Researcher: The target is a phage head-tail adaptor from Bacillaceae: MRLTKTVYLLGEGEEVLVGWNDFGEPIYETISTKIPIQCEIEPYSSKLAENRYGIIVDVQYRLFTKPDERLKLGEKIEYKDKNYTITGVMDFDRHYEVLIKKDDA

The starting nanobody, with each chain numbered sequentially, is: EVQLVESGGGLVQPGGSLTLSCAASGSTSGIGLMAWYRQAPGKKRELVAGIGTDGSSHYMDSVKGRFTISRDNAKNSVYLQMNSLRAEDTAVYYCTALYTDAWTGERTVYWGQGTLVTVSS

Computed backbone of the complex, before any changes:
């Protein structure tokens, strides 16, 4: 499977030490991460998802990826500077087919 | 673009000592604060110690006086000297580096894979 596109899986981030205050107390901040995911991506629809997978979900794109357990329902994807939410993950032996819906602006 | 490799973990008796090392490689010029975290089985991950590029340091209360964090900026390495080890120090120890992109100002935290420290008789 040739994967020629990149999308970014957005984590909630992790709370990590970023410094100290004047009293020596630690300062923590949540640092967001972007994980590159190699894929193919194509326009898709809720009607196609129902016909293909038997599920009723909101969807604007389908991704083809290698198996990756980080790709889960409700996780966020960035593609071309826009945010999406995963609404379907279909696990086949050698690849995932992942459905994403566009988030409101 | 930054890789962190921890080493120095192992099995040690209570009261013993161990030195953890963490070496950074790749695009290391953006690395600032480095730190050690630990996670015991069934517990949440917790900060152990942190160290800035200027050598300033911070320790969790339970390790003060027993653990010493240090760094060698020329080698992009951070160390944790652990003395007077106790059973409750048993955990997987993780190294981190806070990275700032010089062009965008975007911050990323890099994590190592961890090194196991077991304190048991």
């Amino acid at each position: 499977m040739r994967l020629t596109k990149t999308v970014y899986l957005l984590g909630e981030g992790e709370e990590v030490l970023v410094g100290w205050n004047d009293f020596g107390e630690p300062i923590y901040e949540t640092i967001s991460t972007k994980i590159p995911i190699q894929c193919e991506i194509e326009p898709y629809s809720s009607k196609l998802a129902e016909n293909r997978y038997g599920i009723i979900v909101d969807v604007q794109y389908r991704l083809f990826t290698k198996p990756d357990e980080r790709l889960k329902l409700g996780e966020k994807i960035e593609y071309k500077d826009k945010n999406y939410t995963i609404t379907g993950v279909m696990d086949f032996d050698r690849h995932y087919e992942v459905l994403i819906k566009k988030d409101d602006a | 673009e930054v890789q962190l490799v921890e080493s120095g973990g192992g099995l040690v008796q209570p009261g013993g000592s161990l030195t953890l090392s963490c070496a950074a490689s790749g695009s290391t010029s953006g690395i600032g604060l480095m730190a050690w975290y630990r996670q015991a089985p069934g517990k949440k991950r917790e900060l152990v110690a942190g160290i800035g590029t200027d050598g300033s340091s911070h320790y969790m209360d339970s390790v003060k006086g027993r653990f010493t964090i240090s760094r060698d900026n020329a080698k992009n390495s951070v160390y944790l000297q652990m003395n007077s080890l106790r059973a409750e120090d048993t955990a997987v120890y993780y190294c981190t580096a806070l990275y700032t992109d010089a062009w965008t100002g975007e911050r990323t935290v890099y994590w190592g894979q961890g090194t196991l420290v077991t304190v048991s008789s």

Modeller: Every structure and effect here comes from comparing computed predictions, not from measurement.

Researcher: What do G50Y in the binder's CDR2 and R107G in CDR3 do?

Modeller: They give a large predicted loss, with no reliable placement of the binder. In the starting template, Gly50 grazes target Leu17 and Trp20, while Arg107 forms a salt bridge with target Glu29 and rests on Ile31. Tyrosine may crowd the interface and glycine cannot pair charges, but their effects are inseparable here.

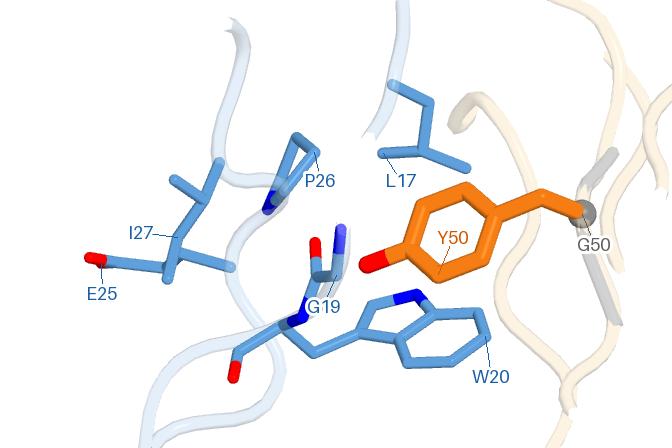
G50Y overlaid on the earlier pose near target Leu17 and Trp20, with the old side chain gray, the new orange and target residues blue. In every panel, a dashed line is a polar contact in that particular model; the text counts only contacts that most of the models share.

Researcher: And L33Y in CDR1 with E106W in CDR3?

Modeller: The modelled interaction gets weaker, and the pose becomes uncertain. Binder Leu33 nestles against target Leu17, Val18 and Trp20, whereas binder Glu106 has no consistent contact. Tyrosine may be too bulky for that patch, though either replacement could be responsible.

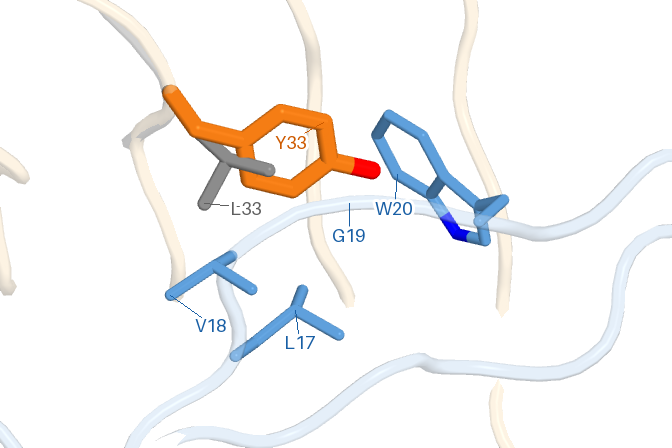
L33Y overlaid on the earlier pose, beside target Leu17, Val18 and Trp20.

Researcher: What about S57T in CDR2 with Y99R in CDR3?

Modeller: Predicted binding is essentially unchanged, so the template stays. Serine and threonine both just brush target Trp20, and neither residue at binder position 99 engages the target consistently.

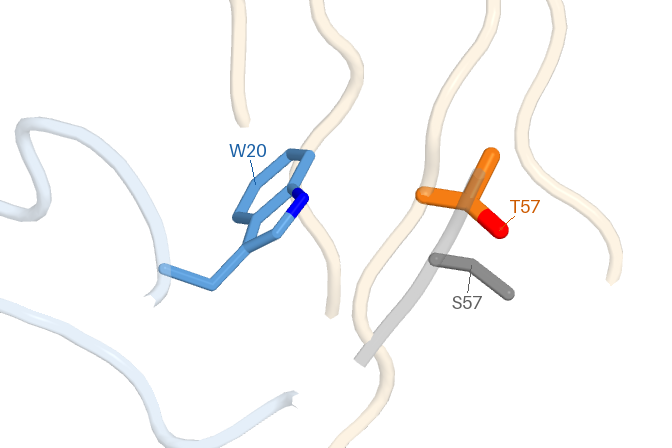
S57T beside target Trp20.

Researcher: How does L33K fare alone?

Modeller: It is predicted to weaken binding and leaves no dependable pose. The hydrophobic target patch around Val18 probably suits leucine better than a charge that is costly to bury.

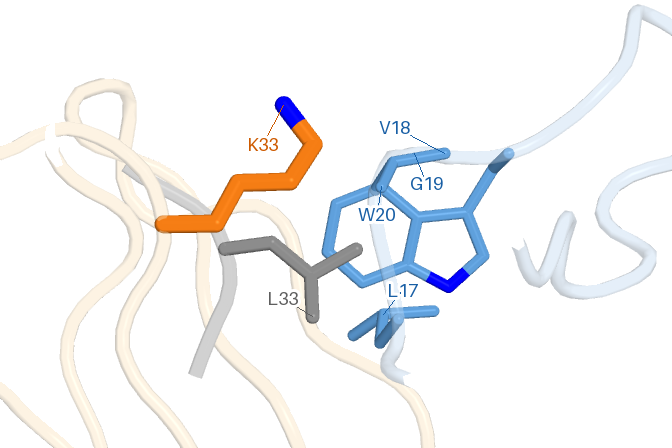
L33K near target Leu17, Val18 and Trp20.

Researcher: And L98E, in CDR3?

Modeller: That is a predicted gain, and this candidate becomes the template. Leucine lies against target Val18, while glutamate only skims Val18 and Ile31. Elsewhere, binder Trp111 gains a backbone hydrogen bond with target Lys34, and binder Gln113 meets target Gln38. The glutamate's own contacts don't explain the gain; the binder may settle differently.

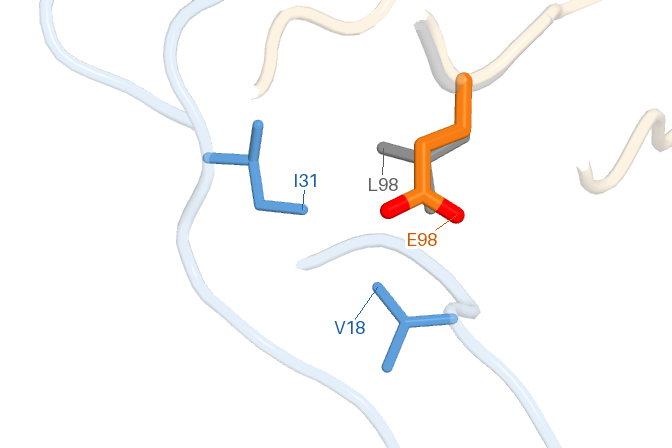
L98E near target Val18 and Ile31, with the old binder overlaid on the new pose.

Researcher: What happens with I51F in CDR2 and T108D in CDR3?

Modeller: The pair is strongly disfavored by the calculation, and no convincing pose emerges. In the template, Ile51 hardly reaches target Trp20, and Thr108 leans on target Lys34. Aspartate might seem a natural partner for lysine, so these contacts offer no clear explanation.

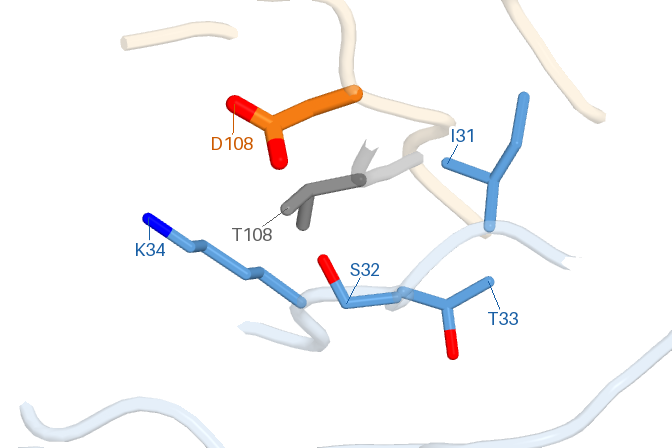
T108D beside target Ile31 through Lys34.

Researcher: What about T108W?

Modeller: The modelled interaction gets stronger, and the replacement joins the template. Where threonine meets only target Lys34, tryptophan also covers Leu10, Ser32 and Thr33. Its broad ring probably buries surface that threonine cannot reach. Binder Tyr37 also gains contact with target Val16.

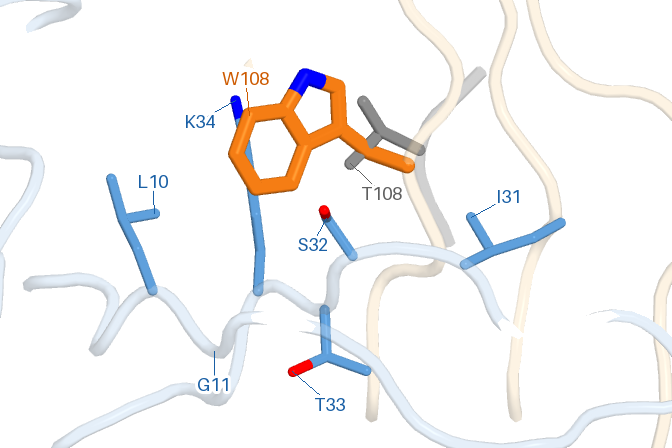
T108W with target Leu10, Ser32, Thr33 and Lys34.

Researcher: What does G52Q do in CDR2?

Modeller: The prediction hardly moves, and it is not kept. Glutamine presses against target Trp20, which glycine merely grazes, but binder Leu33 loses its contact with that ring. One contact may simply offset the other.

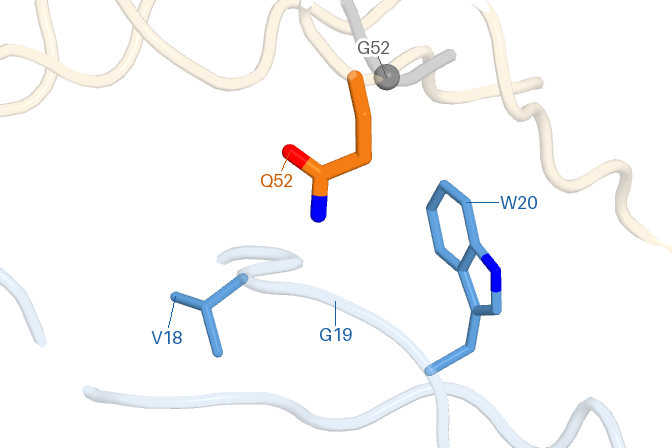
G52Q near target Val18, Gly19 and Trp20.

Researcher: And G52K with S56K, in the same loop?

Modeller: The calculation has no real preference, so the template stands. Binder Lys52 gains packing with target Trp20, but position 56 now only brushes the ring, and binder Leu33 loses its packing there. This looks like another trade.

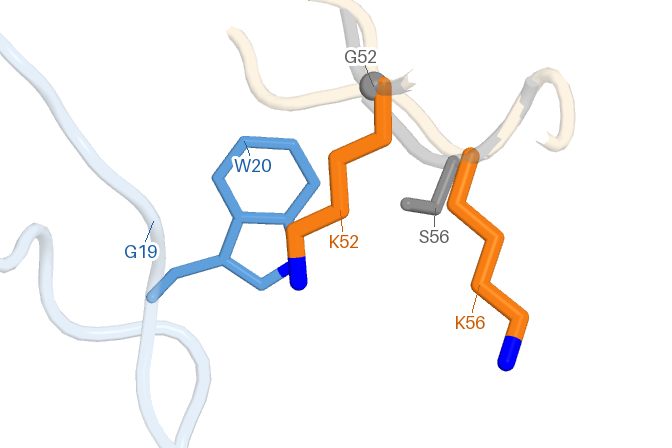
G52K and S56K beside target Gly19 and Trp20.

Researcher: How about H58Y in CDR2 with V109Y in CDR3?

Modeller: Together they are predicted to strengthen binding, and both enter the template. Binder Tyr58 lies against target Trp20 and Pro26, as histidine does. Binder Tyr109 keeps valine's packing with target Val16 and Ile31 and its backbone pairing with Ser32 and Lys34, and adds a hydrogen bond to the target's Leu17 backbone. Binder Glu98 gains packing with target Val18, while binder Tyr37 loses target Val16. The new hydrogen bond plausibly helps, but neither replacement is isolated.

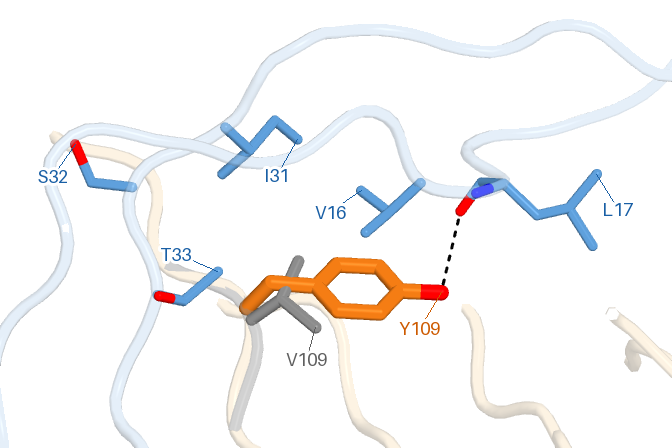
V109Y with target Val16, Leu17, Ile31 and Ser32.

Researcher: What comes of E98Y with W108I?

Modeller: A large predicted loss. Binder Tyr98 touches target Ile31 as well as Val18, but isoleucine retains only target Lys34 from tryptophan's footprint. Hydrogen bonds from binder Val2 to target Tyr8 and binder Tyr110 to target Lys34 also disappear. Reduced coverage is a likely contributor, though tyrosine may share responsibility.

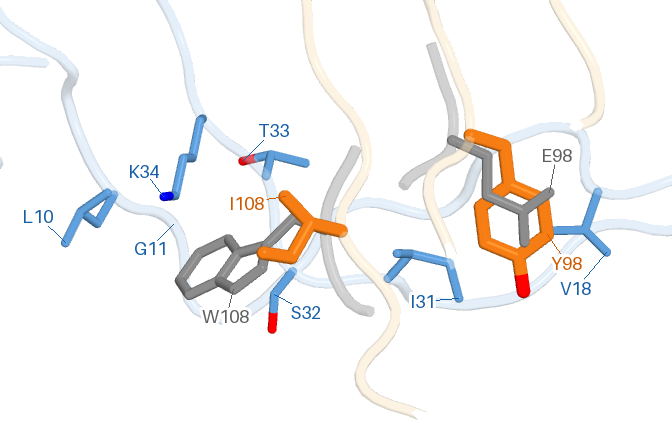
W108I and E98Y near target Leu10, Val18, Ile31 and Lys34.

Researcher: And Y109W alone?

Modeller: It is disfavored by the calculation. Tryptophan preserves tyrosine's packing and backbone pairing, and even reaches target Thr33, but drops the hydrogen bond to target Leu17. Binder Glu98 also loses target Val18. This suggests that a well-placed hydroxyl matters more here than a bigger ring.

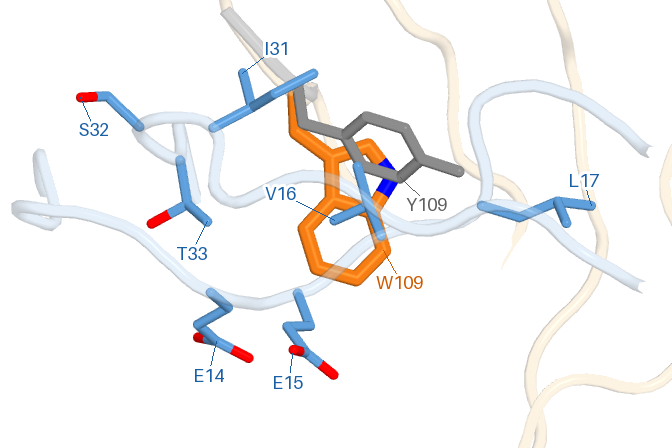
Y109W with target Val16, Leu17, Ile31 and Thr33.

Researcher: What about I51V with R107W?

Modeller: The modelled interaction gets much weaker, with no trustworthy pose. Valine trims a side chain that scarcely meets target Trp20, while tryptophan removes the charge that pairs with target Glu29. The latter seems the likelier cause, but this candidate cannot establish that.

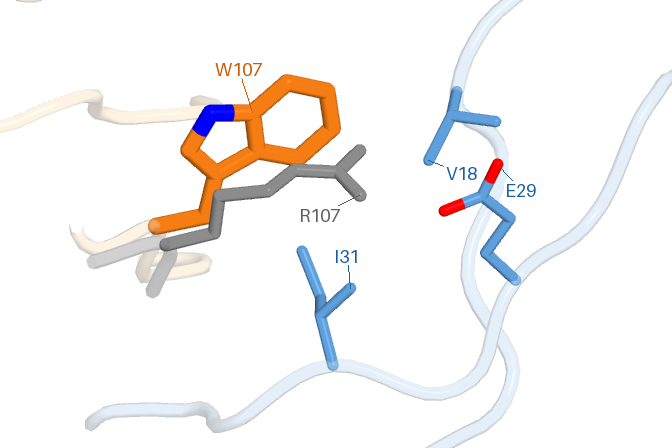
R107W near target Val18, Glu29 and Ile31.

Researcher: How does I51L compare?

Modeller: It comes out about level in the calculation and is not carried forward. Both isomers only skim target Trp20. Binder Ser56 gains a hydrogen bond to that residue and binder Trp111 gains packing with target Glu14, without evident benefit.

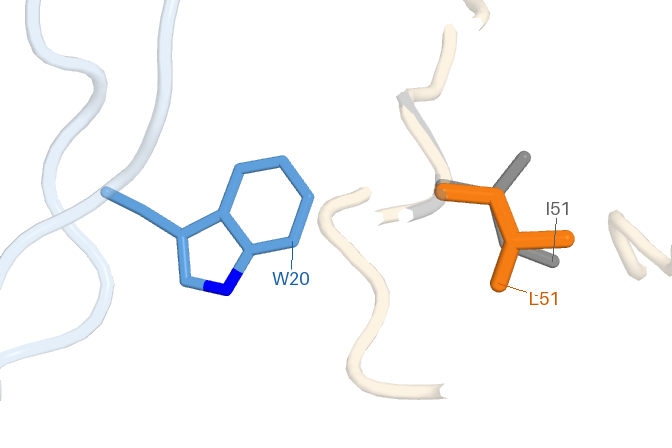
I51L beside target Trp20.

Researcher: And G50Y with the CDR3 replacement Y110F?

Modeller: They are predicted to weaken binding greatly, leaving the placement unresolved. Binder Tyr110 both rests against and hydrogen-bonds to target Lys34, and phenylalanine lacks its hydroxyl. Both candidates containing G50Y fare badly, which fits crowding near target Leu17 and Trp20, though each carries a second replacement.

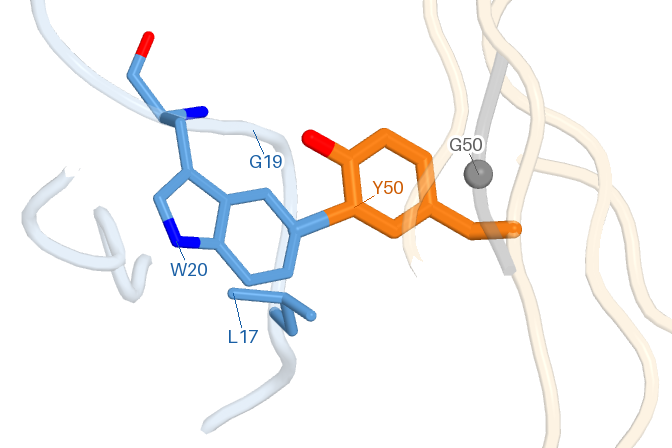
G50Y near target Leu17, Gly19 and Trp20.

Researcher: What do L33P and R107L do together?

Modeller: The calculation strongly disfavors them. Proline gives up leucine's contacts with target Leu17, Val18 and Trp20. Binder Leu107 still meets target Ile31 but cannot form the salt bridge to Glu29. The binder also seems to shift: its Leu47 trades target Tyr28 for Val18 and Trp20, its Met60 reaches target Trp20, its Arg45 loses the salt bridge to target Glu14, and its Tyr58 leaves target Pro26.

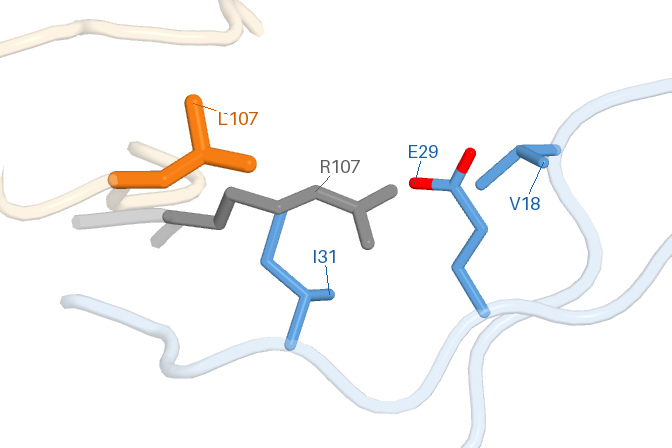
R107L near target Val18, Glu29 and Ile31.

Researcher: Which design is best overall?

Modeller: The template carrying H58Y, L98E, T108W and V109Y, a large predicted gain over the start with a confidently modelled interface: EVQLVESGGGLVQPGGSLTLSCAASGSTSGIGLMAWYRQAPGKKRELVAGIGTDGSSYYMDSVKGRFTISRDNAKNSVYLQMNSLRAEDTAVYYCTAEYTDAWTGERWYYWGQGTLVTVSS

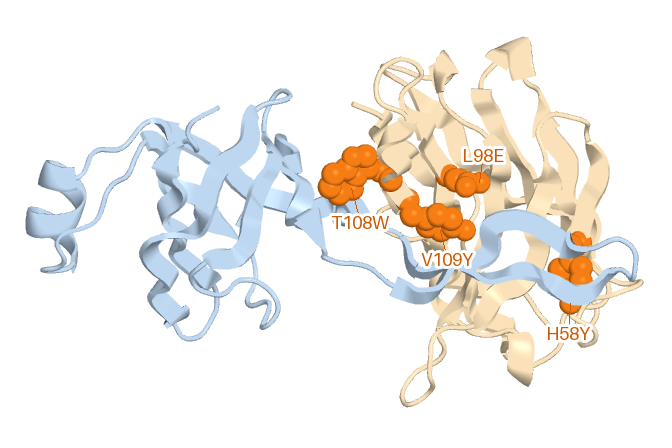
The whole final complex, with the target pale blue, the binder pale orange and side chains that differ from the start as orange spheres.

Researcher: What does this target want from a binder?

Modeller: The predictions favor a CDR3 that pairs its backbone with target Ser32 and Lys34 and covers the neighboring surface with aromatic rings. On the binder, that means a broad tryptophan at 108, a hydrogen-bonding tyrosine at 109, and Tyr110 and Trp111 alongside. Glutamate is preferred to leucine at 98, for unclear reasons.

The favored design also holds target Trp20 with binder Leu33 and an aromatic residue at 58. In the framework, Tyr37 hydrogen-bonds to the target's Leu17 backbone, and binder Leu47 covers target Leu17 and Tyr28. Binder Arg45 and Arg107 complement target Glu14 and Glu29.

The calculation argues directly against lysine at binder position 33 and tryptophan at 109. Evidence from paired replacements also cautions against bulk at 50, losing arginine at 107 and shrinking 108. Extra packing from position 52 brings no predicted benefit, apparently because it costs an existing contact.